The target was a phage tail protein, with the sequence: MANITFNVALGRVASLAALPAANDALIAVPIETTGIVADSVMRDYDDLAALLAGASNEQTTMGRKTLTGVTVTVDDTNDRVAVDAADITWTAATGNAISAIVICYDPDTTGGTDADLIPLTKHDFAITPDSSDVTATVADFFRATSAA

The starting design was a 94-residue minibinder: SQTLTLLPVELEVDVEYDEEAAQDPDGYGYRFNIRNLNDGHVERLTFKQIEDIARYQGQPKLLREARRLARRRASEKDMRKILARIVGVPARPR

The two are predicted to dock like this:
């Protein structure tokens, strides 16, 4: 398993990460170890509802987190983009073990359904909650560079 | 407490001349590769798919520049630069 971009979001991660302003946001979704599909299957889901209707299971006891401090840095000298966010904390985390975090773009956090959420990236992230806090430290979650 | 680093997705973008793409009149002979550096997986995109990405992102100037470069048979290097801008440029506000 690795860190992947969803095919629906190929070429769109940085642009979607820069969009949130009013009601839109980036959302971190924990995925349970049990039932998680291979990266080759997961990358082809077009929305979060399709992903969760597959064999992969959302870990809902930890629950979703809205990313804060999202930045997109474009470096035209090195032909590179990087997307960063603040660290993510789940306080007093419980429930089933997770193997991944999926970051989605939510165009409207005040309504809609999981079919409206665009999955951007999946990150290997293996923890078993033990009632203590879980922190995902983020120092860029996405980078793209033009080949030299 | 438990603390783990959420490691980045790392992509590399490249452009190559492709005989299959050259047979497509709208392809201009370019094939675009997006390689995941974490696992070596490569997605190959046509020029049409790159145009769709730029259009979807509301980047009409980048789309026009990509077409202009393609029509004059710009080098793979110049096309890589425009692809990197399409992939890395934030969506237009609104």
């Amino acid at each position: 398993m690795a860190n992947i971009t969803f095919n629906v979001a190929l070429g769109r991660v940085a642009s979607l990460a820069a969009l949130p302003a009013a009601n839109d946001a980036l959302i971190a979704v924990p995925i349970e170890t049990t039932g998680i599909v291979a990266d080759s299957v997961m990358r082809d889901y077009d929305d979060l509802a399709a992903l969760l209707a597959g064999a992969s299971n959302e870990q809902t006891t930890m629950g979703r987190k809205t990313l804060t401090g999202v930045t997109v840095t474009v470096d035209d000298t090195n032909d590179r983009v990087a997307v960063d966010a603040a660290d993510i904390t789940w306080t007093a985390a419980t429930g089933n073990a997770i193997s991944a975090i999926v970051i989605c773009y939510d165009p409207d956090t005040t309504g809609g359904t999981d079919a409206d959420l665009i999955p951007l990236t999946k990150h290997d992230f293996a923890i078993t909650p033990d009632s203590s806090d879980v922190t995902a430290t983020v120092a860029d979650f996405f980078r793209a560079t033009s080949a030299a | 407490s438990q603390t783990l680093t959420l490691l980045p997705v790392e992509l590399e973008v490249d452009v190559e001349y492709d005989e299959e793409a050259a047979q497509d009149p709208d392809g201009y002979g370019y094939r675009f590769n997006i390689r995941n550096l974490n696992d070596g997986h490569v997605e190959r995109l046509t020029f049409k798919q790159i145009e769709d990405i730029a259009r979807y992102q509301g980047q009409p100037k980048l789309l026009r520049e990509a077409r202009r470069l393609a029509r004059r048979r710009a080098s793979e290097k110049d096309m890589r630069k425009i692809l990197a801008r399409i992939v890395g440029v934030p969506a237009r506000p609104r």

All structures and binding effects here were predicted from computer models of the interface, not measured.

Trial 1 combined Q2S+L6Y, in the binder's first strand and the loop after it, and ranked worse than the start, which remained the working design. S2 kept the backbone pairing with the target but lost the glutamine's hydrogen bonds to target D130 and the T128 backbone. Y6 gave up the leucine's contact with target I101 and met F125 and V138 instead. Either replacement could have been responsible.

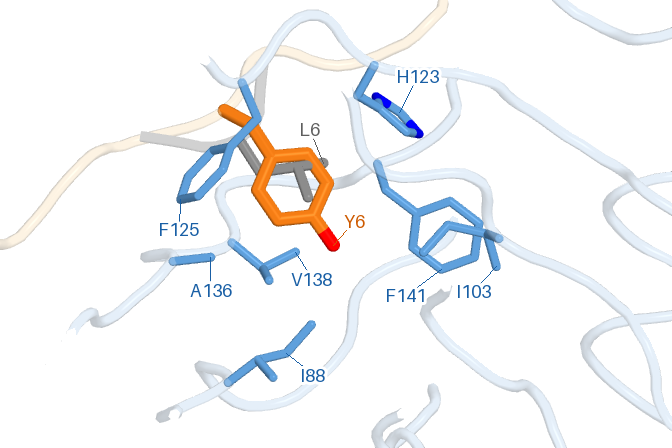
L6Y near target H123, F125, V138 and F141, with the old side chain gray, the new one orange and target residues blue. Here and below, any dashes link polar atoms that lie close in one sampled model; the text counts only contacts that most of the models share.

Trial 2 made Q2H alone, and the ranking was about the same, so Q2 stayed. Histidine lost the hydrogen bond to the target's T128 backbone, but kept the one to D130 and lay against I127 and V134. Its polar ring apparently made an adequate substitute for the amide.

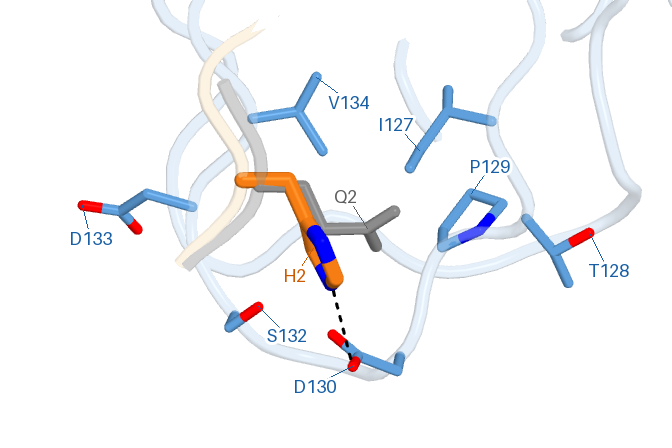
Q2H beside target I127, T128, D130 and V134.

In trial 3, E43T in the binder's fourth strand had a neutral predicted effect and was not kept. Both glutamate and threonine rested against target L10, a nonpolar contact that has no need for a negative charge.

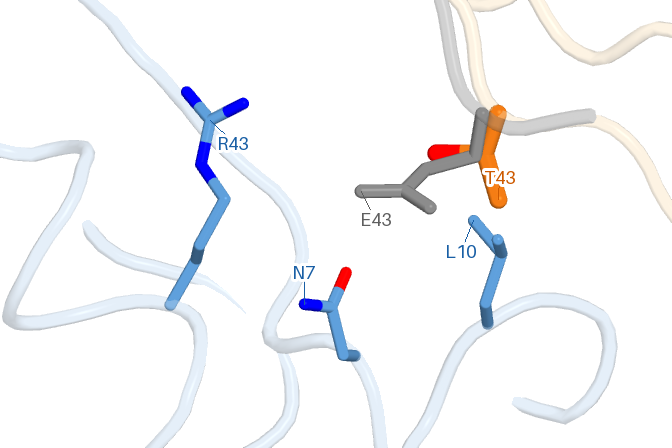
E43T with target N7, L10 and R43.

Trial 4 placed D39I in the loop before that strand, and it ranked worse. The binder's aspartate had touched target A2 and formed a salt bridge with R43, although it also lay near the target's own D39. Isoleucine only grazed A2 and R43, and binder H41 stopped leaning on R43. The salt bridge probably outweighed the nearby repulsion, and the aspartate was retained.

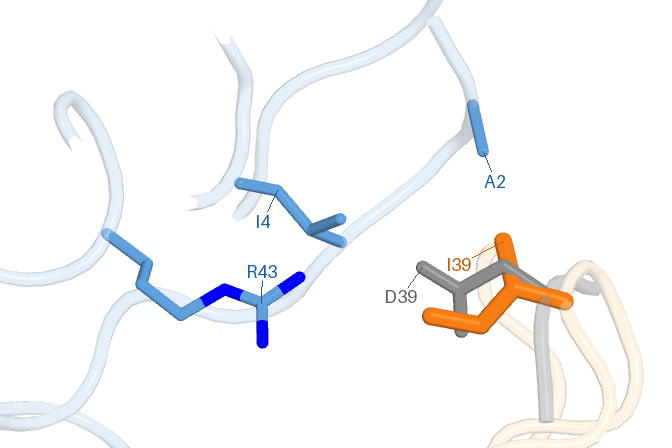
D39I near target A2, I4 and R43.

Trial 5 put S1G at the binder's N-terminus, and the predicted effect was positive. Serine had made a backbone hydrogen bond to target S132 and touched D133, whereas glycine hardly met either. Elsewhere, binder V13 gained contact with target S146, and binder L45 lost contact with target L10. These changes did not readily explain the gain. G1 entered the working design.

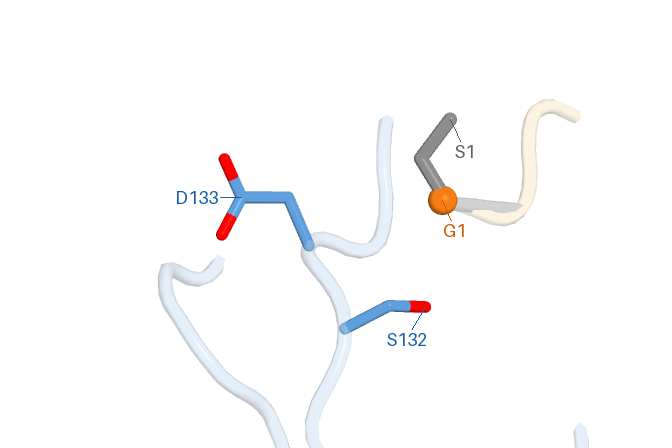
S1G beside target S132 and D133.

In trial 6, I53R in the binder's second helix ranked worse and was dropped. Isoleucine had sat against target G11. Arginine spread across L10, G11 and R12 and hydrogen-bonded to the L10 backbone, while binder E43 lost a hydrogen bond to target N7. Placing a positive charge beside target R12 may have cost more than the added contacts returned.

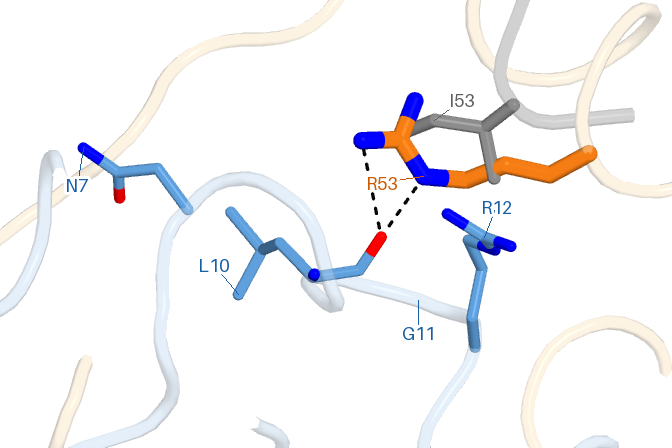
I53R among target N7, L10, G11 and R12.

Trial 7 paired Q57N+A84L, in the binder's second and fourth helices, and ranked better. N57 preserved the hydrogen bond to the target's G11 backbone and added contact with S15. Where A84 had scarcely reached target S146, the larger leucine settled against D79, A144 and T145. Salt bridges also appeared from binder K81 to target D79 and from binder R85 to target D76. Fuller packing plausibly helped, but neither replacement was tested alone. Both were carried forward.

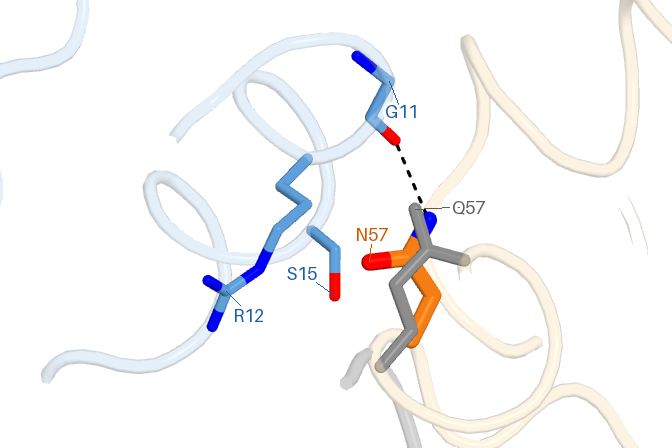
Q57N with target G11, R12 and S15.

Trial 8, L7F in the loop between the binder's first two strands, left the ranking essentially unchanged. Either residue hydrogen-bonded to target N3 and H123 through its backbone, which may explain why an aromatic side chain offered no advantage. L7 stayed.

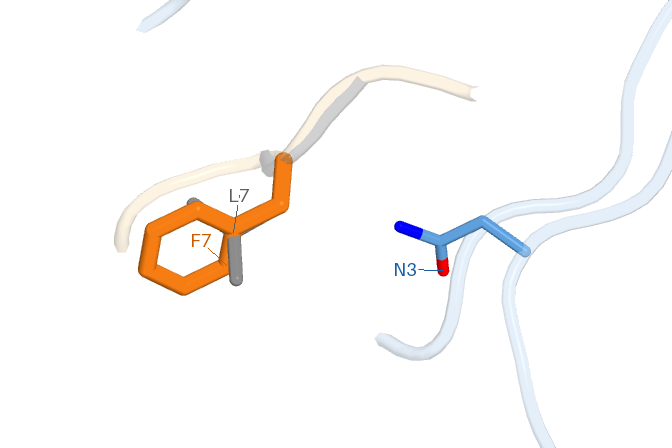
L7F next to target N3.

Trial 9 introduced K81R+A91P, in the binder's fourth helix and C-terminal tail, with a neutral predicted effect. Arginine preserved the positive charge and the salt bridge to target D79. Proline touched target S15, where alanine had lacked a steady partner. Neither replacement was adopted.

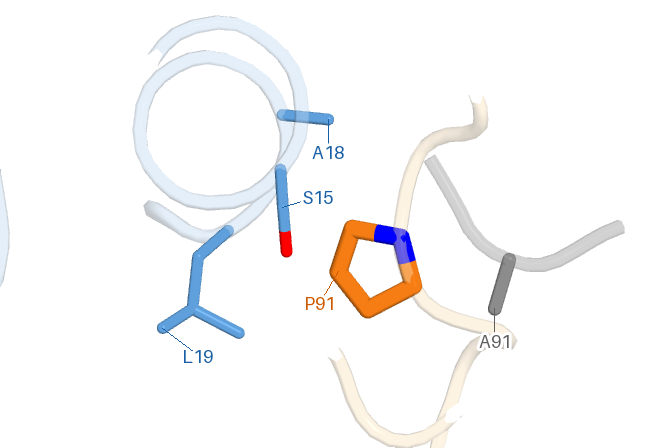
A91P near target S15, A18 and L19.

For trial 10, N57T in the binder's second helix, the predicted effect was negative. Threonine touched target R12 but lost the S15 contact and the hydrogen bond to the G11 backbone. Glutamine and asparagine had both made that bond, suggesting that their amides reached a partner the shorter threonine could not. The working design kept N57.

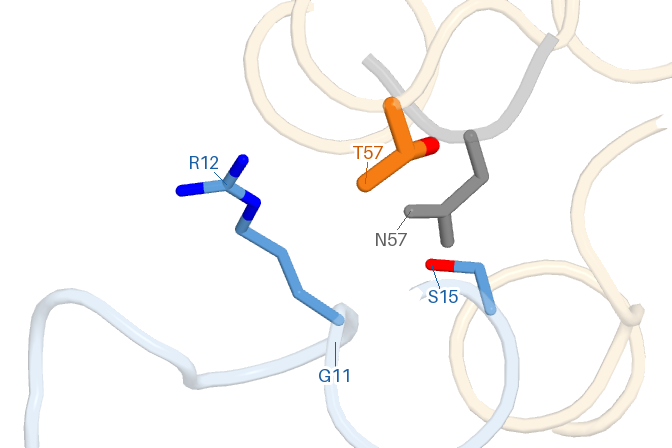
N57T beside target G11, R12 and S15.

Trial 11 tested Q2K in the binder's first strand and ranked about level, leaving Q2 in place. Lysine kept the hydrogen bond to the target's T128 backbone but merely touched D130. Histidine had kept the D130 bond instead, so either bond seemed dispensable while the other and the backbone pairing remained.

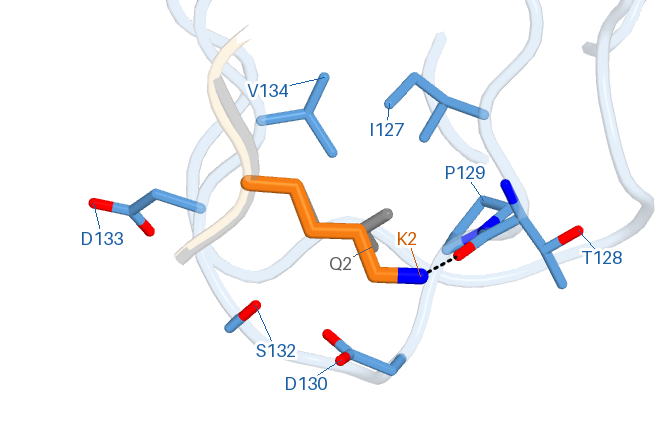
Q2K with target T128, D130 and D133.

In trial 12, V87L in the binder's fourth helix made no appreciable difference and was set aside. Both side chains lay against target G11, so the longer leucine found no new partner. Elsewhere, binder R80 gained a hydrogen bond to target S146 as binder E43 lost one to target N7.

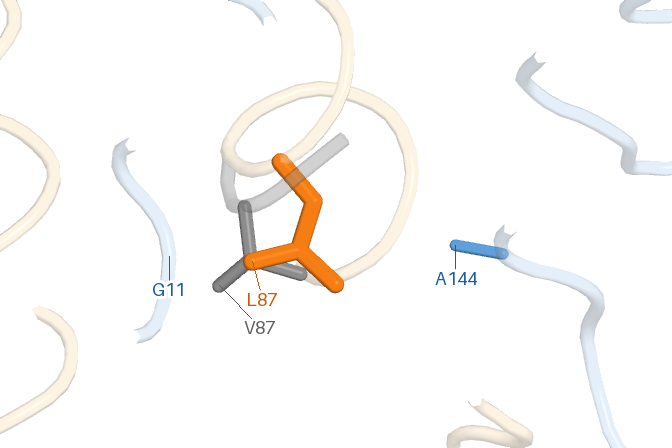
V87L near target G11 and A144.

Trial 13 placed V89E in the binder's tail, and it ranked better. Valine had rested on target V74, while glutamate only brushed S15. Binder Q2 gained contact with target I127, and binder N57 with target R12, although the salt bridge from binder R85 to target D76 disappeared. The glutamate's own contacts did not account for the improvement. E89 joined the working design.

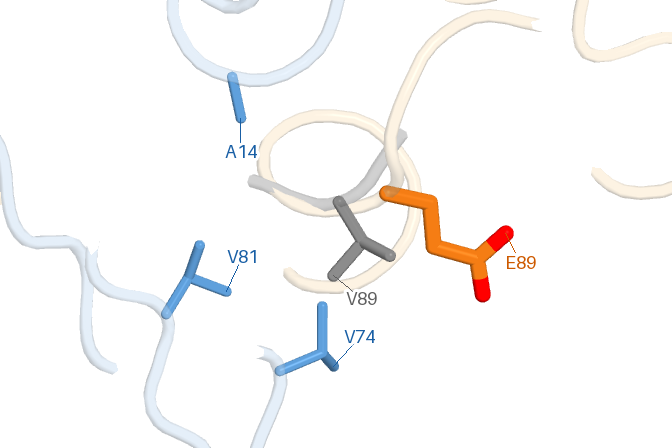
V89E with target A14, V74 and V81.

Trial 14, L6R in the loop after the binder's first strand, had a negative predicted effect. Leucine had nestled among target I101, H123, A136 and F141. Arginine kept H123 and reached I103 but lost the others, though the backbone pairing with T137 survived. This largely nonpolar pocket was probably a poor home for a charge, and L6 stayed.

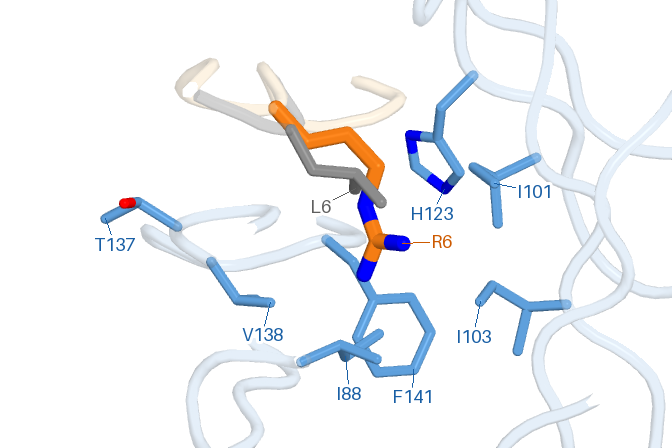
L6R among target I101, I103, H123 and F141.

With Y56M in the binder's second helix, trial 15 ranked much like the working design, which was left unchanged. Methionine lay along target R12 as tyrosine had, and binder N57 gained a hydrogen bond to that arginine. The aromatic ring appeared unnecessary for this contact.

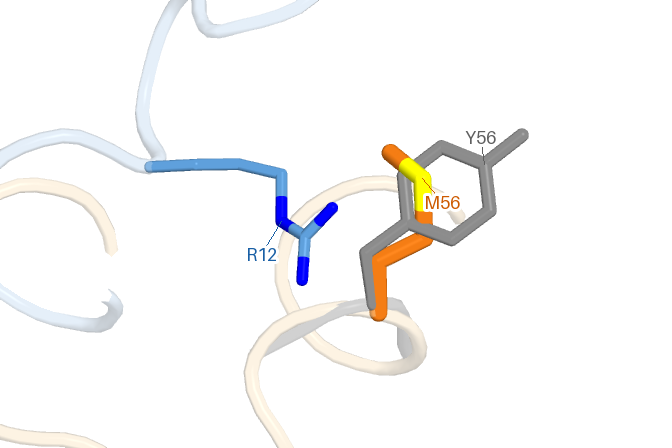
Y56M beside target R12.

Trial 16 combined N38W+D39P, in the loop between the binder's third and fourth strands, and ranked worse. Tryptophan, like asparagine, made only glancing contact with target A2 and N3. Proline still touched A2 but could not form the salt bridge to target R43. That loss echoed D39I, although the effects of the paired replacements could not be separated. Both were discarded.

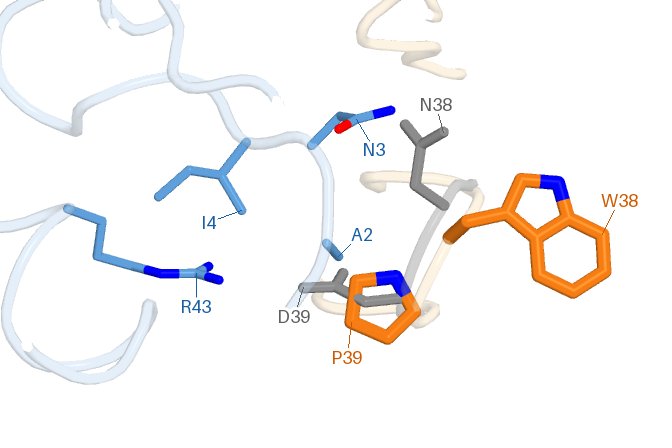
N38W+D39P near target A2, N3, I4 and R43.

In trial 17, the predicted effect of P90V in the binder's tail was neutral. Proline had contacted target A18 and V72, while valine met V74 instead. One nonpolar patch seemed to serve about as well as the other, and P90 was retained.

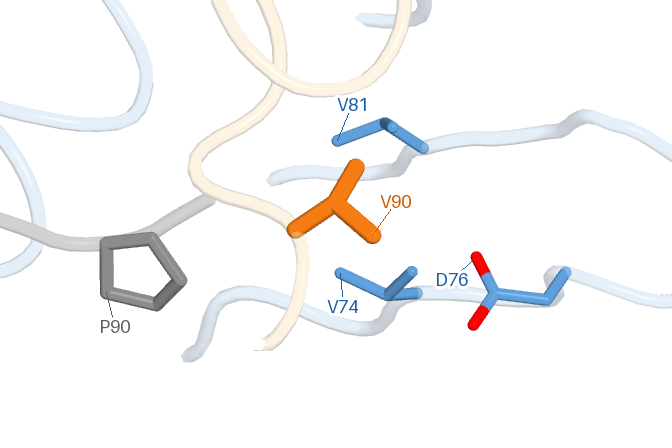
P90V with target V74, D76 and V81, the old binder superimposed on the new pose.

Trial 18 made L6M in the loop after the binder's first strand and ranked about the same, so leucine remained. Methionine kept contact with target I101 and H123 but not A136 or F141. Unlike arginine, it was uncharged and still reached I101, which may be why it was tolerated.

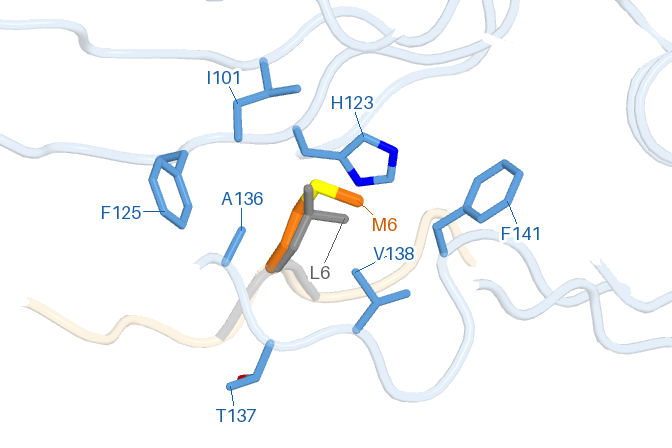
L6M among target I101, H123, A136 and F141.

The best design overall carried S1G+Q57N+A84L+V89E. It ranked far better than the start and had a confidently predicted interface. Its sequence was: GQTLTLLPVELEVDVEYDEEAAQDPDGYGYRFNIRNLNDGHVERLTFKQIEDIARYNGQPKLLREARRLARRRASEKDMRKILLRIVGEPARPR

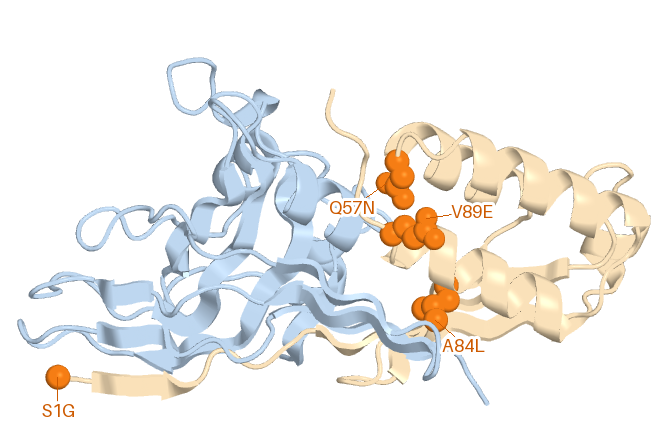
The final complex, with the target pale blue, the binder pale orange and side chains that differ from the start as orange spheres.

Taken together, the predictions favored a binder whose first two strands paired backbone to backbone with the target, along D133 to T137 and F141 to A147. Nonpolar side chains lined this pairing: binder L4 against target F125 and I127, and binder P8, V9 and L11 around target F142. Binder position 6 suited leucine or methionine reaching target I101, while position 2 accepted glutamine, histidine or lysine, each able to hydrogen-bond to target T128 or D130.

Beyond those strands, the favored binder had aspartate at 39 facing target R43, isoleucine at 53 against target G11, and an amide at 57 bonding to the G11 backbone. Asparagine there was favored jointly with leucine at 84, which covered target A144 and T145. Glycine at 1 and glutamate at 89 were also preferred, for reasons the contacts left unclear, whereas binder positions 7, 43, 56, 87 and 90 tolerated the alternatives tried. The predictions argued against arginine in the pocket at 6 or beside target R12 at 53, against threonine at 57, and against giving up the salt bridge at 39.